# Fitting a minibinder to a thiamine pyrophosphate-binding protein

The surface covered by the binder is a patch of helices, bordered by loops and a strand, on a thiamine pyrophosphate-binding protein from Solirubrobacter. Glycines and alanines lie there among aromatic and charged side chains. All structures and binding outcomes here are computed predictions, not experimental measurements.

Target sequence: MSWQHELADAFVDAGVEVAAWVPDKRLAPIGERLVARGLTLRTLTREEECFGYAAGYRAAGGMPLVLLQCSGLGNSLNAIGSLVIPYGFGFPAVLSMRGTLGERNPSQMPLGRTTAGILDLLGVQPFSLAAGGDAARMARGAVATAEGARVLAPIILESALELT

Starting binder: MTKEERERREVFEKAIKKLDKLIKEMQKKGKNGNREKKEEAGALLALAVYKLLKGDVDGMREILEALQEFLKR

The binder has 73 residues in three helices, with the second lying across the patch. Each mutant carries swaps in the binder and is compared with the template, the best design so far.

## 1. Arg9Leu/Gly42Phe

Arg9, in the first helix, hydrogen-bonds to target Ser82. Gly42, in the second, grazes target Gly52, Tyr53, Gly56 and Tyr57. The mutant ranks far worse, and no reliable complex is predicted. A phenyl ring probably cannot fit where the helices approach so closely, although losing the arginine may also matter.

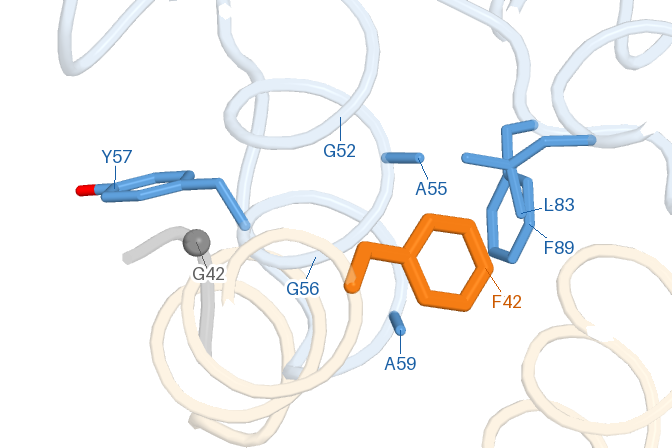
Gly42Phe laid onto the template's pose near target Gly52, Gly56 and Tyr57, with the old side chain gray, the new orange and target residues blue. Each close-up shows one of several predicted models, with close polar atoms joined by dashes; the text goes by what most predictions agree on, which may be fewer bonds.

## 2. Ile23Tyr/Ala43Leu

Ile23 rests against target Ala59 and Phe89, while Ala43 just reaches target Tyr53. Predicted affinity falls. Tyr23 hydrogen-bonds to target Arg58 and meets Ala59 and Arg150, but leaves Phe89; Leu43 contacts target Arg42 and Tyr53. The new contacts may not repay the lost hydrophobic fit, and binder Lys24 now sits near the like charge of target Arg150.

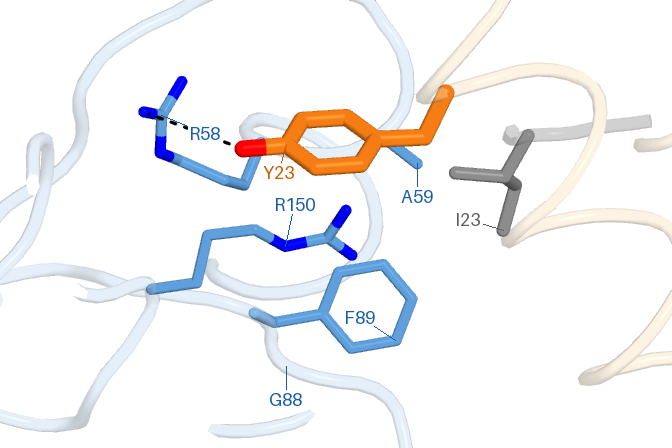
Ile23Tyr with target Arg58, Ala59, Phe89 and Arg150.

## 3. Glu39Arg/Ala41Asn

Glu39 lightly touches target Thr40, Tyr53 and Tyr57, and Ala41 sits against target Gly56. This pair scores far below the template, with no dependable binding mode. Arginine would bring positive charge toward target Arg42, and asparagine would put a polar amide in a tight space. Either could be responsible.

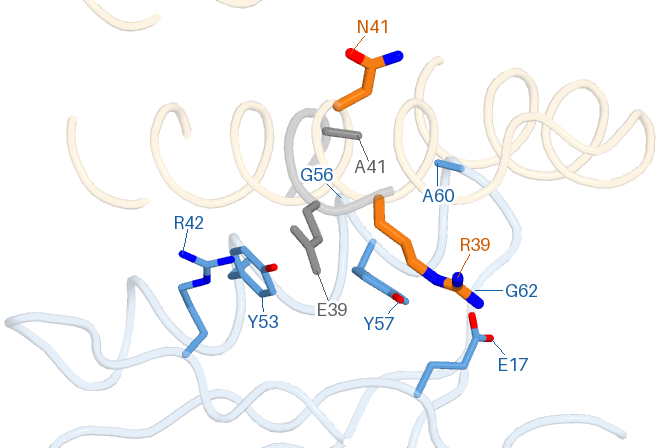
Glu39Arg/Ala41Asn laid onto the template's pose, with target Arg42, Tyr53 and Gly56.

## 4. Glu39Asp/Ala46Gly

Glu39 again starts with only glancing contacts, whereas Ala46 lies against target Glu49 and Tyr53. The mutant outperforms the template in silico and replaces it. Asp39 forms a salt bridge with target Arg42 and a hydrogen bond with Tyr53, suggesting that the shorter acid places its charge better. Gly46 makes little contact but may let the helix settle closer: binder Val49 gains target Gly52, though binder Arg35 loses its bond to target Thr40. The swaps' contributions cannot be separated.

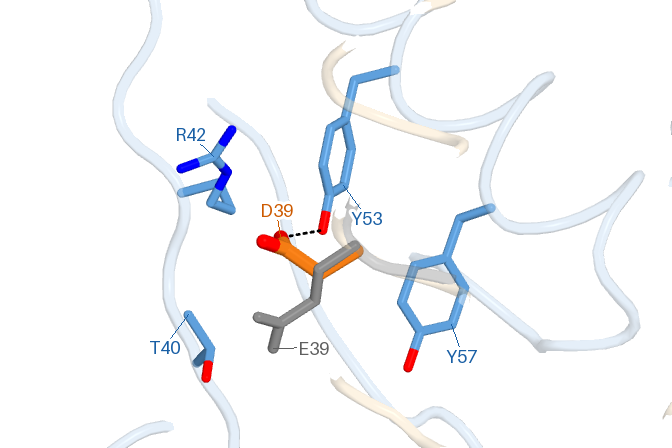
Glu39Asp with target Thr40, Arg42, Tyr53 and Tyr57.

## 5. Asp20Asn/Tyr50His

Asp20 contacts and hydrogen-bonds to target Tyr87, and Tyr50 leans on target Arg46 and Glu49. The result is expected to be a weaker binder. Asn20 preserves the Tyr87 interactions, while His50 gives up Arg46 and hydrogen-bonds to Glu49. These contacts do not readily explain the decline.

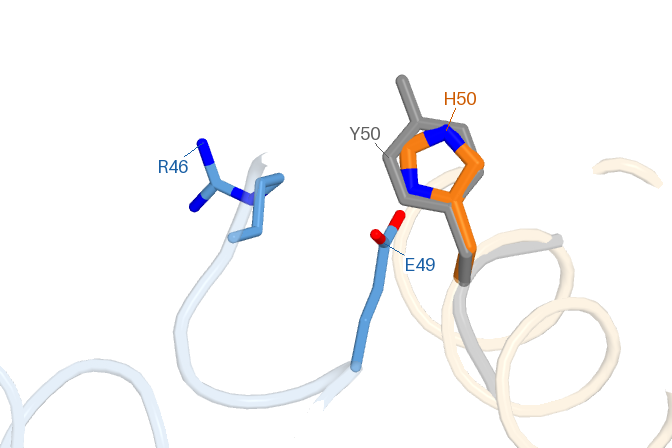
Tyr50His with target Arg46 and Glu49.

## 6. Arg35Pro/Leu45Tyr

Arg35 skims target Glu17, Gly38 and Tyr57. Leu45 covers target Ala55, Gly56 and Leu83. Predicted affinity falls sharply, and the binder has no convincing placement. Tyrosine may be too large and polar for this nonpolar spot, while proline could disturb the start of the second helix.

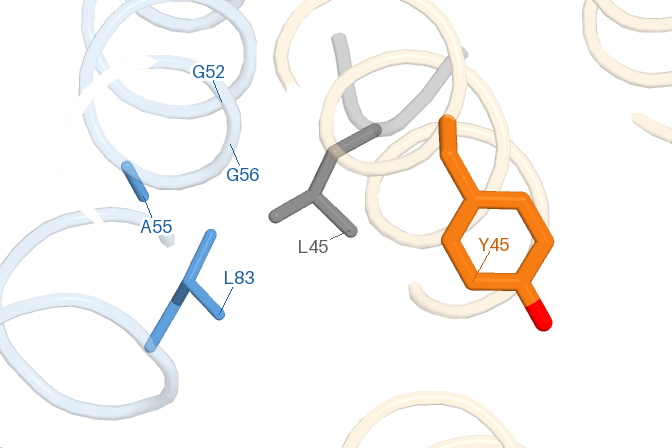
Leu45Tyr with target Gly52, Ala55, Gly56 and Leu83.

## 7. Arg35Met/Leu45Phe

The same positions now receive nonpolar side chains, with Arg35 starting beside target Glu17 and Leu45 over Ala55, Gly56 and Leu83. The mutant ranks far worse. Phe45 keeps the leucine's partners, but Met35 makes no lasting contact. Binder Val49 loses target Glu48, and binder Lys24 loses target Tyr87. The ring may wedge the helices apart, or the arginine's charge may be missed.

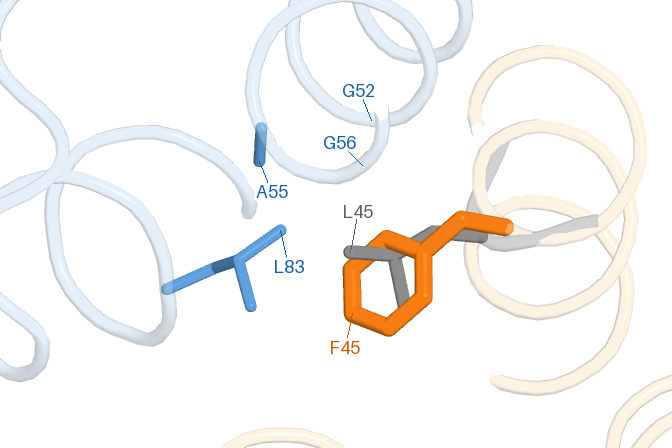
Leu45Phe with target Gly52, Ala55, Gly56 and Leu83.

## 8. Met26Ile/Gln27Met

Late in the first helix, Met26 contacts target Ala59. Gln27 touches target Phe89 and hydrogen-bonds to the backbone of target Tyr87. Predicted affinity rises, making this the new template. Ile26 spans target Ala59 and Ala60, Met27 meets Ala59 and Phe89, and binder Leu45 gains target Gly52. Together, the swaps appear to cover a nonpolar patch well enough to outweigh the lost hydrogen bond.

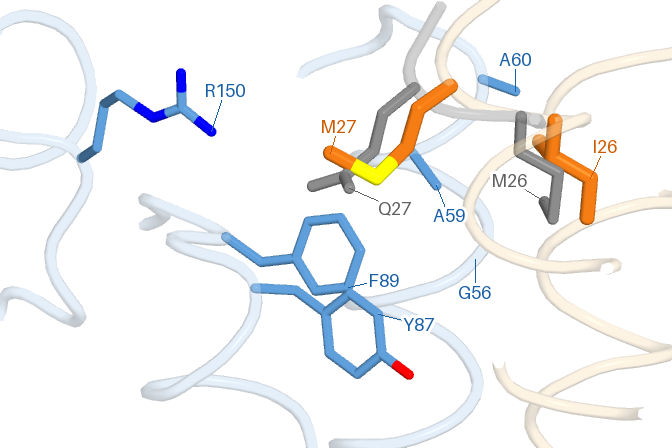
Met26Ile/Gln27Met with target Ala59, Ala60, Tyr87 and Phe89.

## 9. Asp39Asn/Ala43Met

Asp39 holds target Arg42 by a salt bridge and Tyr53 by a hydrogen bond, with Ala43 at the edge of that tyrosine. The mutant underperforms in silico. Asn39 hydrogen-bonds to both partners, and Met43 lies against target Tyr53. Losing the charge pairing is the likelier cause, since the amide resembles the acid in shape, but the methionine is not excluded.

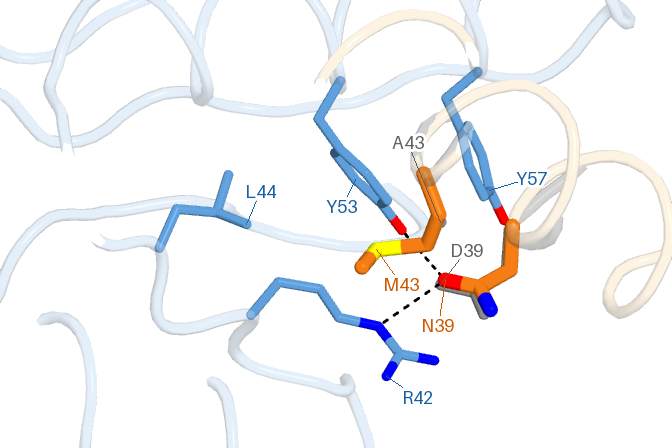
Asp39Asn/Ala43Met with target Arg42, Tyr53 and Tyr57.

## 10. Tyr50Ser/Leu53Ala

Toward the end of the second helix, Tyr50 contacts target Arg46 and Glu49, and Leu53 contacts target Glu48 and Asn78. The mutant is expected to be a stronger binder and becomes the template. Ser50 only brushes target Glu49, and Ala53 target Glu48. No added contact explains the gain; perhaps smaller side chains leave these charged groups better exposed to water.

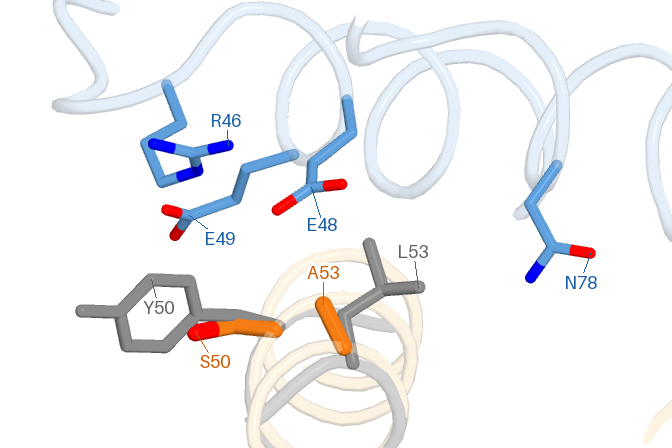
Tyr50Ser/Leu53Ala with target Arg46, Glu48, Glu49 and Asn78.

## 11. Val49Met/Lys54Gln

Val49 sits against target Glu48 and Gly52, while Lys54 has no persistent partner. The mutant ranks about level with the template, which is retained. Met49 extends to target Ala79 and Leu83, and Gln54 grazes target Arg46. The extra nonpolar contact may be offset by the cost of ordering a flexible methionine.

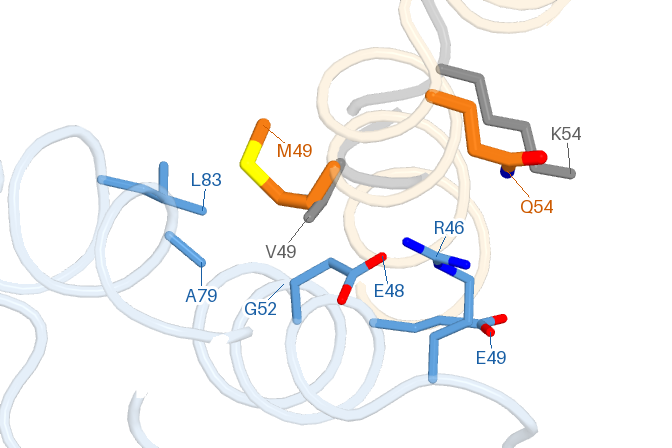
Val49Met/Lys54Gln with target Arg46, Glu48, Gly52, Ala79 and Leu83.

## 12. Met27Phe/Ala41Val

Met27 covers target Ala59 and Phe89, and Ala41 lightly meets target Gly56, Tyr57 and Ala60. This combination scores far below the template. Phe27 keeps the same partners and Val41 presses against target Gly56 and Ala60, but binder Ile26 loses Ala60. Added bulk at either position may spoil the close fit.

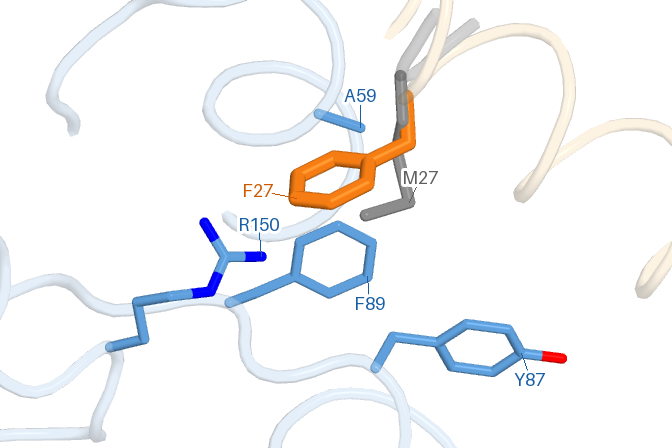
Met27Phe with target Ala59, Tyr87, Phe89 and Arg150.

## 13. Gly33Ser/Ala43Leu

Gly33, in the connecting loop, has no consistent target contact, and Ala43 just reaches target Tyr53. Predicted affinity is essentially unchanged, so the template stays. Ser33 grazes target Ala60, and Leu43 rests on Tyr53. The apparent tolerance of leucine points toward Tyr23 as the liability in mutant 2, although the templates differ.

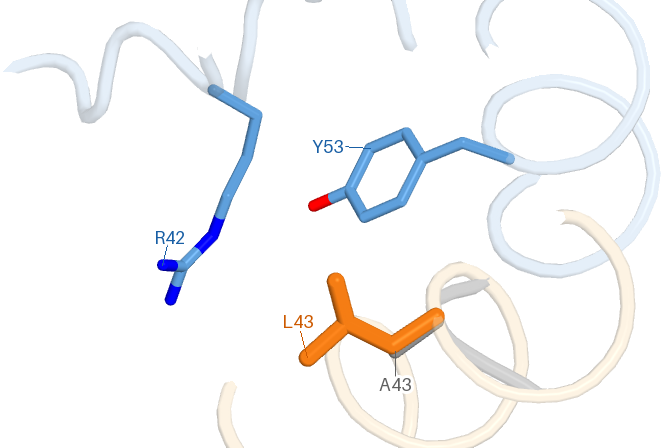
Ala43Leu with target Arg42 and Tyr53.

## 14. Leu47Gln/Lys54Gln

Leu47 has slight contact with target Glu49, and Lys54 has no steady partner. The mutant performs much like the template in silico and is not carried forward. Gln47 remains marginal to the interface, while Gln54 lies against target Arg46. Both positions seem peripheral enough to accept a neutral polar side chain.

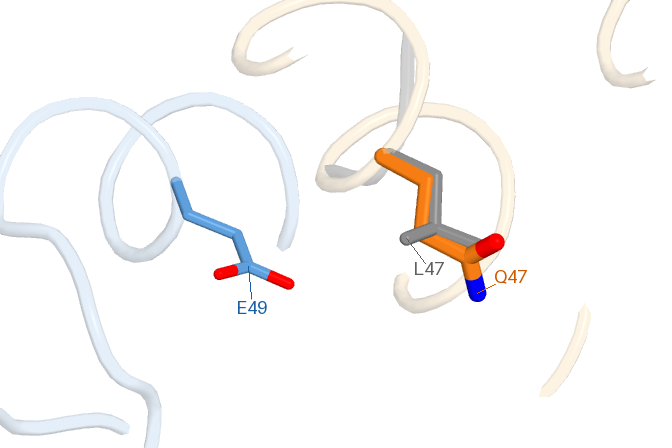
Leu47Gln with target Glu49.

## 15. Asp39Glu/Gly42Pro

Asp39 bonds to target Arg42 and Tyr53, while Gly42 lies close to the target helix at Gly56. The mutant is expected to be a much weaker binder. Glu39 loses both bonds and merely skims target Tyr57, echoing the starting glutamate. Pro42 contacts target Tyr53, Gly56 and Tyr57, but proline lacks the backbone NH that a helix needs and may distort it.

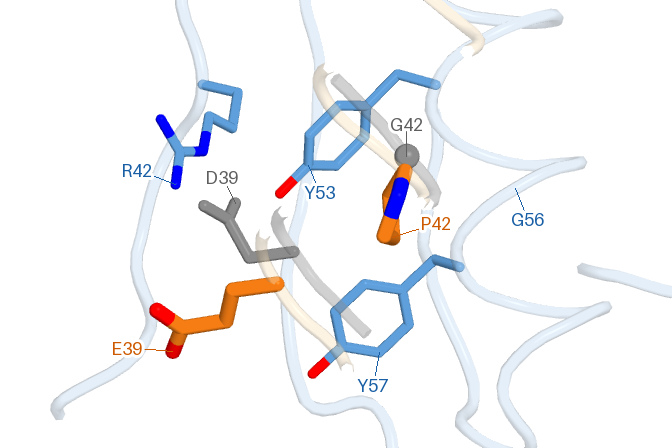
Asp39Glu/Gly42Pro with target Arg42, Tyr53, Gly56 and Tyr57.

## 16. Lys31Arg/Leu45Ile

Lys31 brushes target Ala60, and Leu45 covers target Ala55, Gly56 and Leu83. The mutant scores about even with the template, which stands. Arg31 makes the same light contact, while Ile45 shifts to target Gly52 and Gly56. An aliphatic side chain of this size seems sufficient, even with different partners.

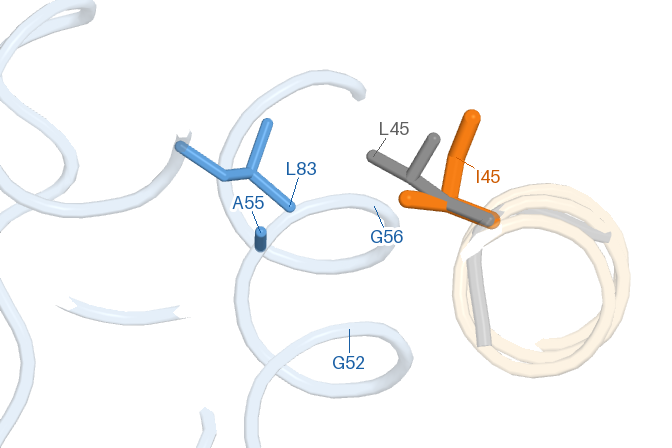
Leu45Ile with target Gly52, Ala55, Gly56 and Leu83.

## 17. Ile23Glu/Asp39Pro

Ile23 now nestles against target Tyr87 and Phe89, and Asp39 pairs with target Arg42 and Tyr53. The mutant ranks far worse and yields no trustworthy complex. Glutamate would put charge into an aromatic patch, while proline would remove the salt bridge and could strain the helix. Both are plausible causes.

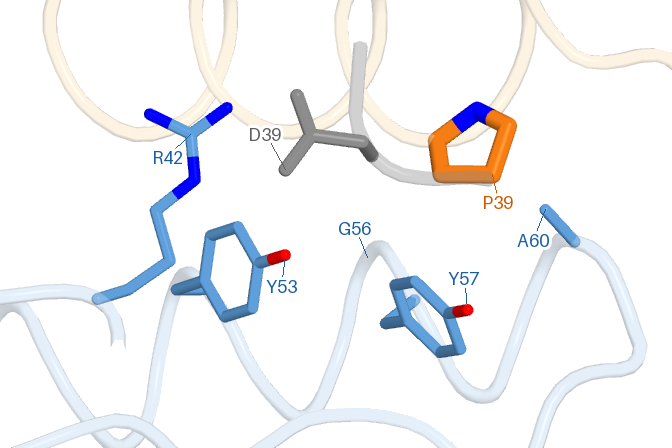
Asp39Pro laid onto the template's pose, with target Arg42, Tyr53 and Tyr57.

## 18. Ala41Leu/Val49Asn

Ala41 sits lightly by target Gly56, Tyr57 and Ala60, and Val49 meets target Glu48 and Gly52. Predicted affinity falls. Leu41 contacts target Ala60, and Asn49 trades its position's former partners for target Leu83. Binder Leu45 loses that leucine, and binder Lys24 loses target Tyr87. Crowding at position 41 or polarity at 49 may unsettle the helix.

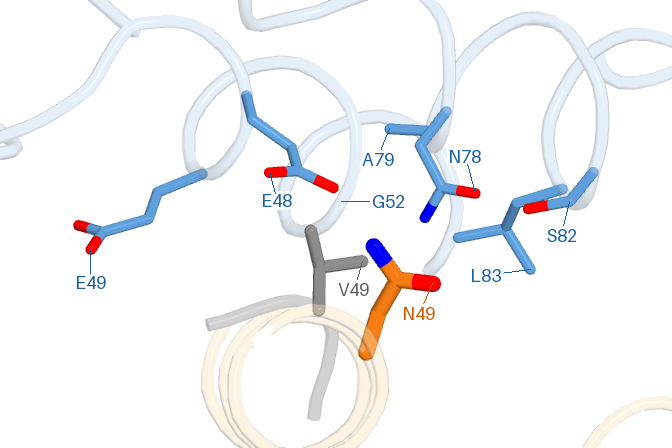
Val49Asn with target Glu48, Gly52, Ala79 and Leu83.

## 19. Arg35Lys/Leu45Ala

In this template, Arg35 hydrogen-bonds to target Thr40 and the backbone of target Glu17. Leu45 covers target Ala55, Gly56 and Leu83. The mutant underperforms by a wide margin in silico. Lys35 keeps the charge but neither bond, and Ala45 only grazes the target helix. Binder Ile23 and Ile26 also lose contacts. Both an unfilled space and the missing guanidinium group could contribute.

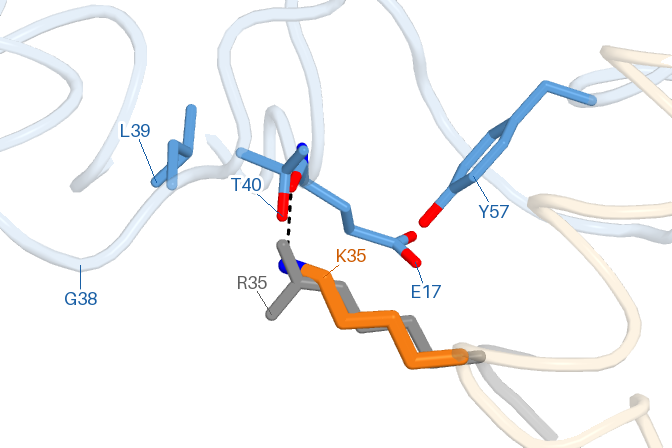
Arg35Lys with target Glu17, Gly38, Thr40 and Tyr57.

## The resulting design

Mutant 10 is the best overall, combining Glu39Asp/Ala46Gly, Met26Ile/Gln27Met and Tyr50Ser/Leu53Ala. It ranks far better than the starting binder, and its interface is predicted with confidence.

Final binder: MTKEERERREVFEKAIKKLDKLIKEIMKKGKNGNREKKDEAGALLGLAVSKLAKGDVDGMREILEALQEFLKR

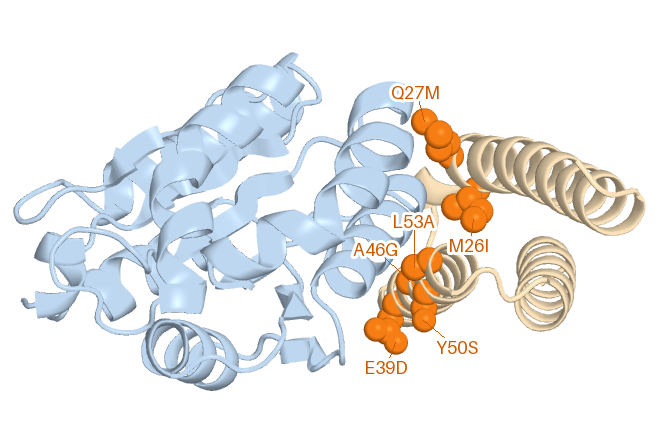
The final complex, with the target pale blue, the binder pale orange and side chains that differ from the start shown as orange spheres.

## What this target wants from a binder

Because the swaps come in pairs, preferences at single positions remain inferences. The predictions favor a second helix with small residues facing the target: Ala41, Gly42 and Gly46. Beside them, a medium aliphatic side chain, leucine or isoleucine, suits position 45 over target Gly56, and valine or methionine suits position 49 by target Gly52.

They also favor a polar anchor at the start of that helix. Binder Asp39 pairs with target Arg42 and Tyr53, binder Arg35 bonds to target Glu17 and Thr40, and the untested binder Lys38 forms a salt bridge with target Glu17. In the first helix, nonpolar Ile23, Ile26 and Met27 cover target Ala59, Ala60, Tyr87 and Phe89, while binder Asp20 and Lys24 also engage Tyr87. Small residues at binder positions 50 and 53 suit the charged rim.

The predictions argue against enlarging binder positions 41 and 42, placing aromatics or alanine at 45, putting tyrosine or glutamate at 23, replacing Arg35 or Asp39, and introducing proline into the second helix. Close fit and well-placed charge appear to matter more than extra contact.